Helix by helix: what a small binder needs on a DUF4417 surface

The target is a DUF4417 domain-containing protein from an Actinomycetota bacterium; DUF marks a domain of unknown function. The chain may be only one domain of it.

Target sequence: MDVAGAFQMPVLQPFTFATPPEEMWSFGRKPSPERRRQTLVHGYLDDPRLMPLADDPGRYVTLFSEFVAIVTPDFSMTVGMPVQDRIRSAWTGRAIGAYFQSRGLHVVPNVRWATLDDLDVVVGGLPCQGIIALSSQGLLRDKQLHFTFEKGIPVVLDRLKPRQVVFYGTMRPAVHEMLSPMAEILQFPTDIRRVFDERVA

The site combines the target's N-terminal loop (M1, D2, V3, A6, F7, Q8, P10) with helical surface around L53 to D55, V83 to I96, and A98 to R103. It is mostly greasy, with W91 and F7 exposed, but charge is close by: D55 and D85 are acidic, R88 and R103 basic.

The binder is a 72-residue minibinder, and it meets this site with its helices 2 and 3.

Starting design: MDFEYLDEKDFKIILKLVKDKNIKKIAFKMFSEIKKLMTKKYSKEEVRKQFARSFLFFFQILKFLKFFLEEK

A model of the two together, with the target as the first chain:
């Protein structure tokens, strides 16, 4: 496992979609096999639901190989957490991604920060000119949190210069204005919204 | 966890028992940087209290390095 920077973050190889996926489904849900080839698996879930990936990621390699790609899991990062716990959250999600990439799976790095100081950690080991995933899920109801999210976006864009950005959930107009000149945006609804829309269609 | 009262001396002892040179290098460098960050953000007493939490991270690193070694 290759690592980079002061915090020894696992290195990921660059990836981009030639054809955008049609859907984004959480870990643990299983669309029909034919839908999987156009489905991006994500881990925007509570930590208890992510722990099986941390405990034994090898159990999921065959299943995840049926999907187009996997977003690295989004372990909790909050302002109230000690700095070493925030680094551990970022490192763990990245390490799961690096493991899956070493097994031949396509991986989309999730980039999350609780404070602007986290940015030097979370961008380390990520390639330039590739794909990243962002989400404002869980942040929009707290004024300080969504402000910090939006202030970090220009920093991430400058450091990584991504060609593609997967965006999970609601995107405020200000976020769209920052991303659209810089990258192709691949926006997907939350799992709950997608399931609701399917039922009423 | 039994680790909540471990200190830096305990970490150095455990690190000497790690035989894999890459694991040892990664762990040493990472904990050195984490200690720098804690020292900048927290009082000396709080750094001491928080240091034990870094052992959870150390064991997480060891677990994942095993997965990479076992991928064949």
């Amino acid at each position: 496992m290759d690592v980079a920077g002061a915090f020894q973050m696992p290195v990921l190889q660059p990836f981009t979609f030639a054809t955008p996926p049609e859907e984004m489904w959480s870990f643990g849900r299983k669309p029909s096999p034919e839908r999987r080839r156009q489905t991006l698996v994500h881990g925007y879930l509570d930590d208890p639901r992510l722990m099986p990936l941390a405990d034994d990621p090898g159990r999921y390699v065959t299943l995840f190989s049926e999907f187009v790609a996997i977003v690295t899991p989004d372990f909790s990062m909050t302002v109230g957490m000690p700095v070493q716990d925030r680094i551990r959250s970022a490192w763990t999600g990245r390490a799961i991604g690096a493991y899956f990439q070493s097994r031949g799976l396509h991986v989309v790095p999730n980039v999350r920060w609780a404070t602007l100081d986290d940015l030097d950690v979370v961008v380390g080991g990520l390639p330039c000119q590739g794909i990243i995933a962002l989400s404002s899920q869980g942040l929009l109801r707290d004024k300080q949190l969504h402000f910090t999210f939006e202030k970090g976006i220009p920093v991430v864009l400058d450091r990584l210069k991504p060609r593609q950005v997967v965006f999970y959930g609601t995107m405020r107009p200000a976020v769209h204005e920052m991303l659209s000149p810089m990258a192709e945006i691949l926006q997907f609804p939350t799992d709950i919204r997608r399931v609701f829309d399917e039922r009423v269609a | 966890m039994d680790f909540e009262y471990l200190d830096e001396k305990d970490f150095k002892i455990i690190l000497k028992l790690v035989k894999d040179k890459n694991i040892k290098k990664i762990a040493f460098k990472m904990f050195s940087e984490i200690k720098k960050l804690m020292t900048k953000k927290y009082s000396k007493e709080e750094v001491r209290k928080q240091f034990a939490r870094s052992f959870l991270f150390f064991f997480q690193i060891l677990k994942f390095l095993k997965f990479f070694l076992e991928e064949k």

Structures and outcomes alike are computed here; nothing was measured in a lab. Each mutant below is built on the current lead, which at first is the starting design.

1. The first mutant combines three helix 3 mutations, R53N, F57W and I61F. Predicted binding is essentially unchanged, so the starting design stays the current lead. The binder's R53 touches target Q84 and forms a salt bridge with D85, with R88's like charge nearby; N53 has no steady contact. F57 lies against I87, R88 and W91, while W57 keeps only R88. F61 stays on W91, as I61 did. Asparagine has no charge to offer D85, but new contacts from M38 to Q84 and K41 to V83 may offset that loss.

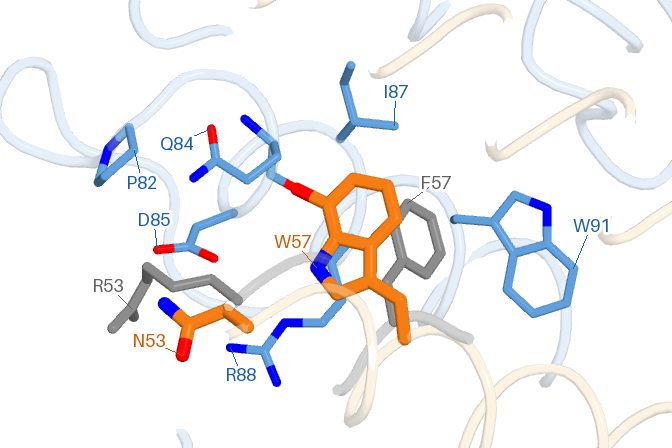
Close-up of F57W and R53N near target residues P82, Q84, D85, I87, R88 and W91, with the old side chains gray, the new ones orange and the target blue. Throughout, dashed lines are the polar contacts of just the one model drawn; the discussion ignores those that don't recur across predictions.

2. F67L is a single mutation in helix 3. It is computed to be neither clearly favorable nor unfavorable, and the current lead stands. F67 touches D55, D56, P57 and Y99 on the target; L67 keeps only P57. The binder's K63 also loses its salt bridge with D55, while I34 gains contact with Q84. Leucine is still hydrophobic, which may be why the smaller side chain is tolerated.

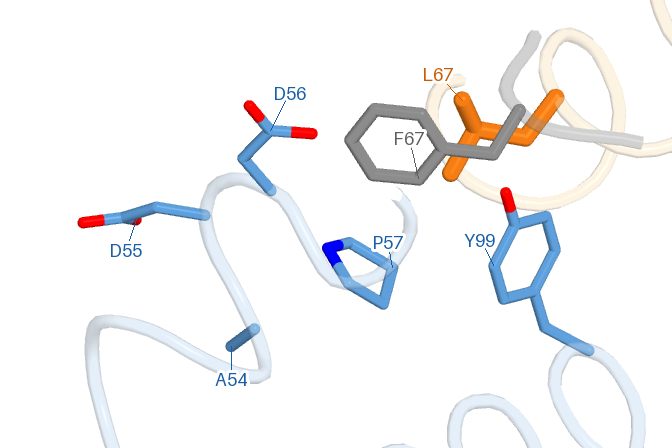
Close-up of F67L beside target residues A54, D55, D56, P57 and Y99.

3. K25R, Q50Y and I61V come together in this mutant. It is expected to be a stronger binder, by a plain margin, and becomes the current lead. Q50 touches P82 and bonds to Q84 through both its backbone and its side chain. Y50 keeps the backbone hydrogen bond and the P82 contact, and now rests against Q84 as well. V61 stays on W91, and R25 only grazes Q8, where K25 had no steady contact. Tyrosine's larger aromatic surface may help at position 50, but the three mutations are not separated.

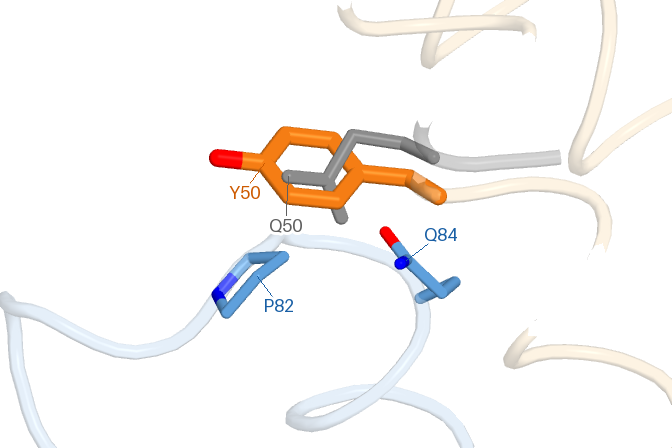
Close-up of Q50Y beside target residues P82 and Q84.

4. Next, V61I, F67Y and F68I are made together in helix 3. Predicted binding is about level with the current lead, which is kept. I61 holds W91 just as V61 did. Y67 retains P57 and Y99, adds D56, and hydrogen-bonds to D56 and to the backbone of G58. I68 keeps M1 and Y99 but gives up A98 and S102. Elsewhere, Q60 loses T92 and F64 loses A54. The polar gains at Y67 are probably balanced by contacts lost nearby.

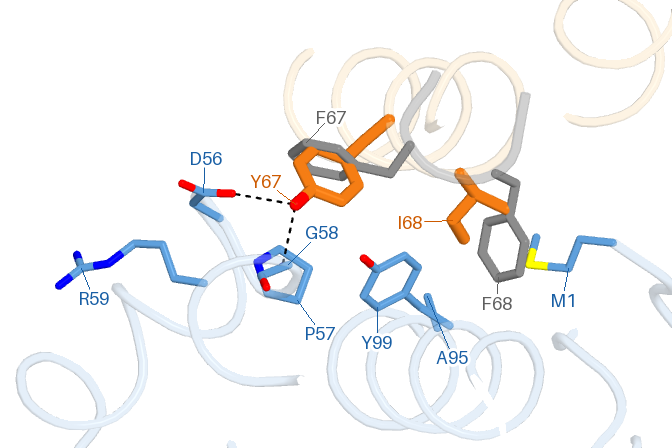
Close-up of F67Y and F68I near target residues M1, D56, P57, G58, R59, A95 and Y99.

5. Q60I stands alone, so its effect can be read directly. There is a predicted gain, a plain one, and I60 joins the current lead. In helix 3, Q60 hydrogen-bonds to target T92 and rests against it. I60 gives up that bond for light contact with R88, W91 and T92. A hydrophobic side chain probably suits the edge of W91 better than an amide does, though such light contacts only partly explain the result.

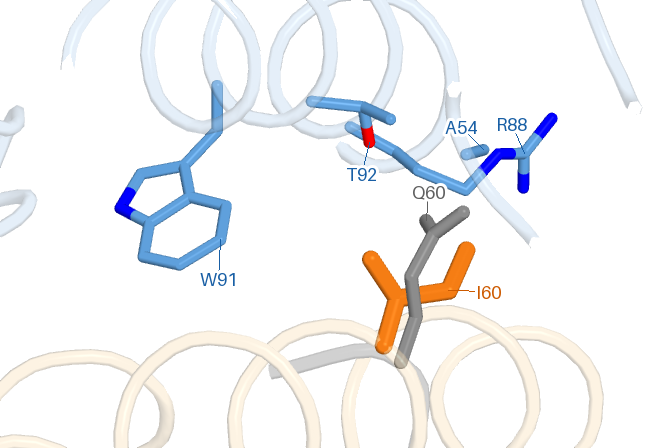
Close-up of Q60I near target residues A54, R88, W91 and T92.

6. This mutant joins L37R in helix 2 to S54A and F57L in helix 3. It is expected to be a weaker binder, a plain loss, and the current lead is unchanged. R37 still touches F7 and V83, and it gains a salt bridge with D120 and a hydrogen bond to the backbone of D117. L57 keeps R88 and W91 but loses I87, and A54 grazes Q84 as S54 did. I34 also lets go of F7, and K41 of V83. Placing a charge against hydrophobic F7 and V83 may cost more than the new polar bonds return, but F57L could share the blame.

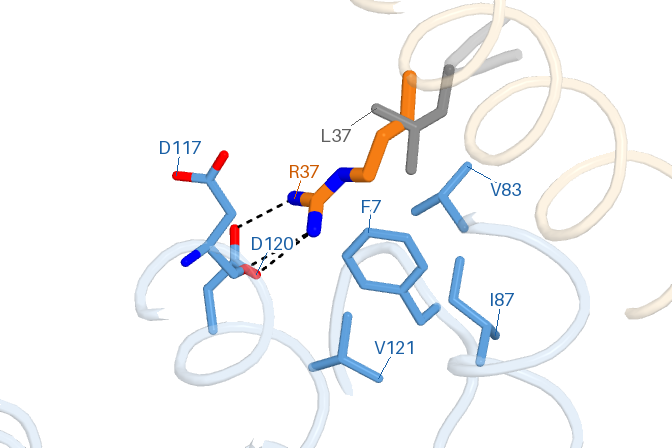
Close-up of L37R near target residues F7, V83, I87, D117, D120 and V121.

7. D20S, in a loop, is paired with F68I in helix 3. The pair is computed to be favorable, again by a plain margin, and both mutations enter the current lead. Position 20 has no steady target contact before or after. I68 keeps M1, A98 and Y99 and loses only S102, while L69 gains M1. Against that, I34 loses I87, K41 loses V83, and Y42 loses its hydrogen bond to the backbone of V83. Isoleucine is smaller yet still hydrophobic, which may suit this patch, but the contacts do not clearly account for the gain.

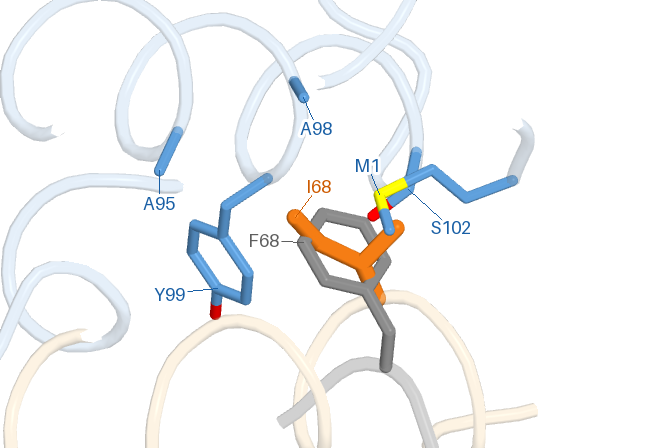
Close-up of F68I near target residues M1, A95, A98, Y99 and S102.

8. M30S, I60Y and F67L are combined here. The result is a large predicted loss, and the current lead remains. In the lead, M30 covers F7, Q8 and W91, I60 lightly meets A54, W91 and T92, and F67 sits on P57 and Y99. The mutant is not placed reliably on the target, so there are no new contacts to read. Small, polar serine probably makes a poor replacement for methionine beside W91, but the three mutations cannot be told apart.

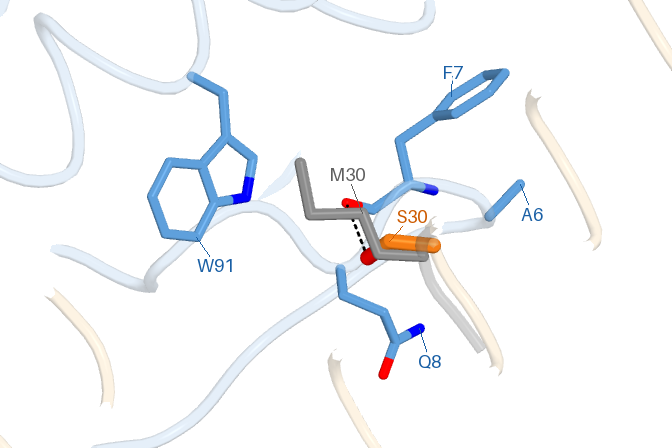
Close-up of M30S near target residues A6, F7, Q8 and W91.

9. With E33M in helix 2 and F57K in helix 3, predicted binding is sharply reduced, and the current lead holds. E33 touches A6 and F7; F57 touches R88 and W91. The model gives no dependable placement for the mutant. Lysine brings a positive charge next to R88, a likely source of trouble, though E33M may contribute just as much.

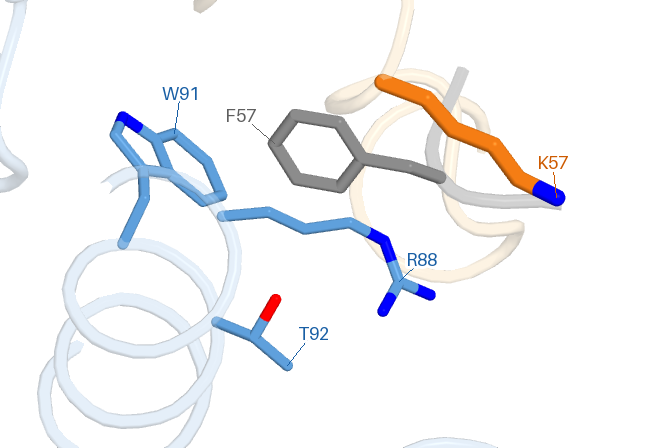
Close-up of F57K near target residues R88, W91 and T92.

10. E33F is tested by itself. It is computed to be strongly unfavorable, so E33 stays in the current lead. That glutamate lies against A6 and F7, and with phenylalanine there the binder's position on the target is no longer predicted with confidence. Phenylalanine is larger and uncharged, but the known contacts do not explain so large a loss from one mutation.

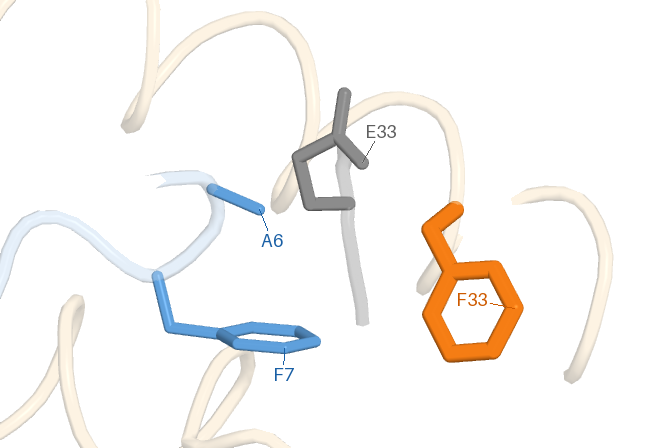
Close-up of E33F near target residues A6 and F7, with the mutant laid onto the earlier design's pose.

11. R25S, K29N and E33D all fall in helix 2. This mutant is expected to be a far weaker binder, and the current lead is retained. R25 only skims Q8, K29 lies against Q8, and E33 covers A6 and F7. None of the replacements has a trustworthy placement. All three are shorter side chains, which may reach the N-terminal loop less well, and aspartate keeps the charge of E33 without rescuing the mutant.

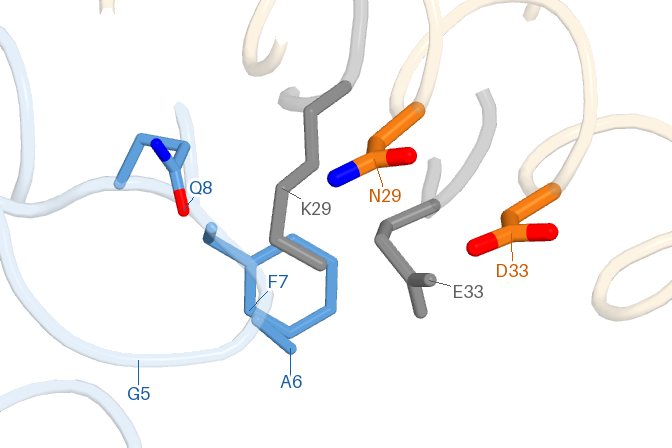
Close-up of E33D and K29N near target residues G5, A6, F7 and Q8, with the mutant laid onto the earlier design's pose.

12. I34Y and M38I in helix 2 are joined by L69K in helix 3. A large predicted loss follows, leaving the current lead in place. I34 meets F7, M38 meets Q84, and L69 meets M1; the mutant has no pose firm enough to show what replaces these contacts. Lysine puts a charge where leucine met hydrophobic M1, a plausible cost, but the other two mutations may matter as much.

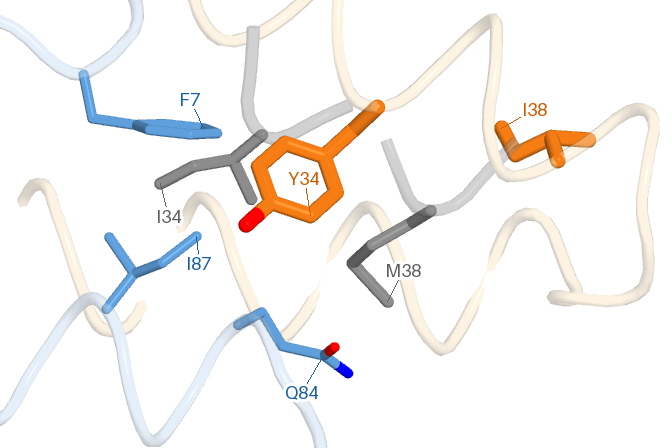
Close-up of I34Y and M38I near target residues F7, Q84 and I87, with the mutant laid onto the earlier design's pose.

13. K29M is added to E33F. Predicted binding is again far lower, and the current lead does not move. K29 rests on Q8, and E33 on A6 and F7; once more the mutant's placement is too uncertain to interpret. As E33F is already very unfavorable alone, it may account for this loss, and K29M remains unjudged.

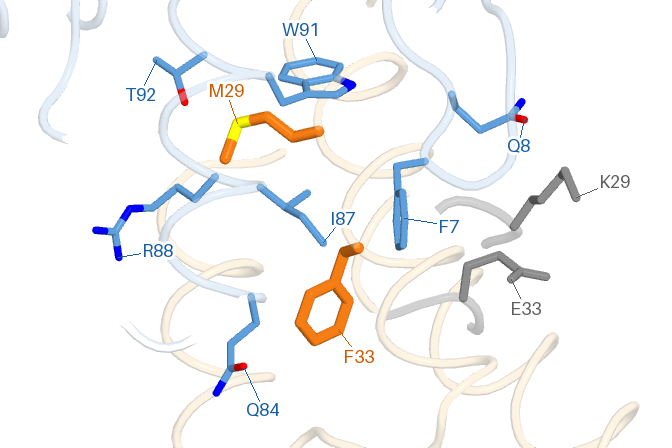
Close-up of K29M and E33F near target residues F7, Q8, Q84, I87, R88, W91 and T92, with the mutant laid onto the earlier design's pose.

14. L37I in helix 2 goes with L56D and F58M in helix 3. Predicted binding is improved, plainly so, and all three enter the current lead. I37 keeps the F7 and V83 contacts of L37. L56 had no steady contact, whereas D56 forms a salt bridge with R88. Position 58 touches nothing on the target either way. The new pairing of opposite charges is the likeliest contributor, though it is not isolated.

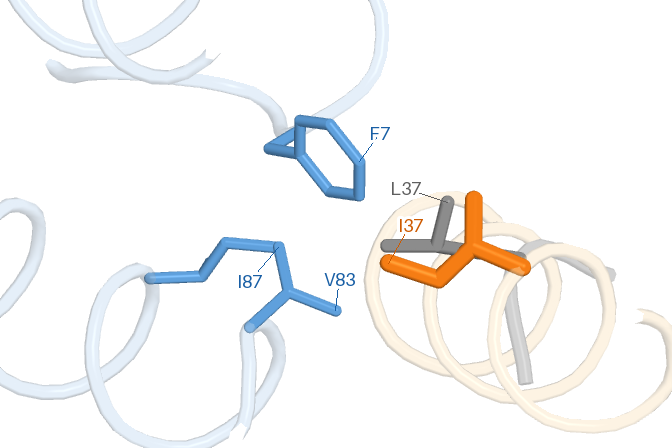
Close-up of L37I near target residues F7, V83 and I87.

15. V18S, L65V and E71A are made together. They bring a large predicted loss, and the current lead is kept. V18 and S18 have no steady contact. L65 sits on W91, while the smaller V65 meets M1 instead. E71 has a salt bridge with R103; A71 still touches R103 but cannot pair with its charge. Y50 also loses Q84, D56 its salt bridge with R88, and I68 its contact with P10. Losing two charge pairs may explain much of the drop, but no single mutation can be blamed.

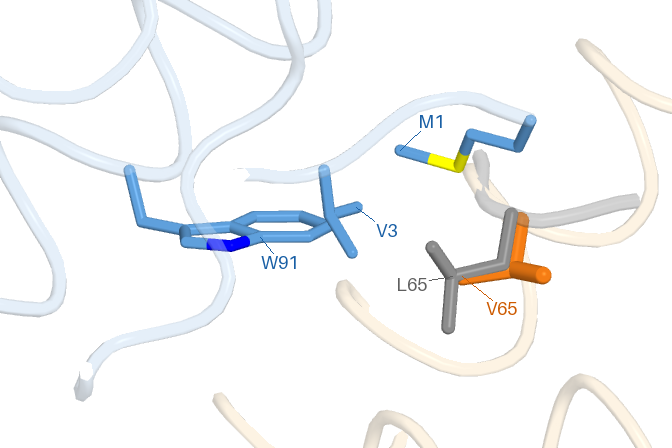
Close-up of L65V near target residues M1, V3 and W91.

The overall best is therefore the mutant from paragraph 14, with a large predicted gain over the starting design.

Final design: MDFEYLDEKDFKIILKLVKSKNIKRIAFKMFSEIKKIMTKKYSKEEVRKYFARSFDFMFIVLKFLKFILEEK

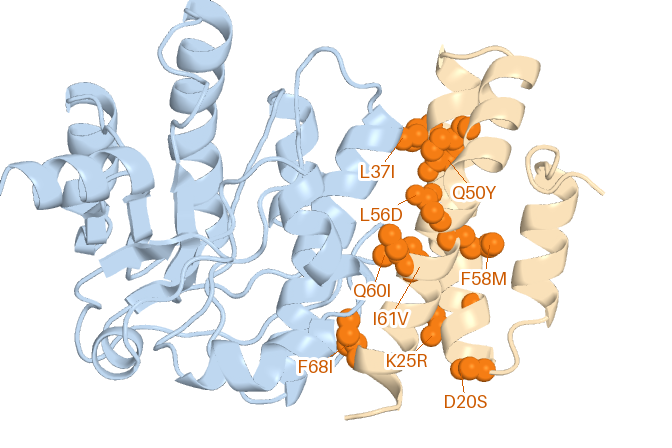
The whole final complex, with the target pale blue, the binder pale orange, and the side chains that differ from the start shown as orange spheres.

What does this target want from a binder? The predictions favor a hydrophobic core facing W91, F7 and M1. On helix 3, that means an aromatic at 57, a small aliphatic at 61, F64, L65, and isoleucine at 60 and 68; Q60I is the one gain seen in isolation. Position 67 looks tolerant, since leucine alone changed little. On helix 2, M30, I34 and an aliphatic at 37 cover F7 and its neighbors, and arginine at 37 is best avoided.

Charge seems to belong at the rim, matched to its partner: R53 with D85, D56 with R88, E71 with R103. R53 is the least certain, because a mutant without it held level. Y50 beside Q84 also looks useful, though it was never tested alone. Above all, the predictions favor keeping E33: phenylalanine there was very unfavorable by itself, and methionine and aspartate fared as badly in combinations, for reasons the contacts do not show.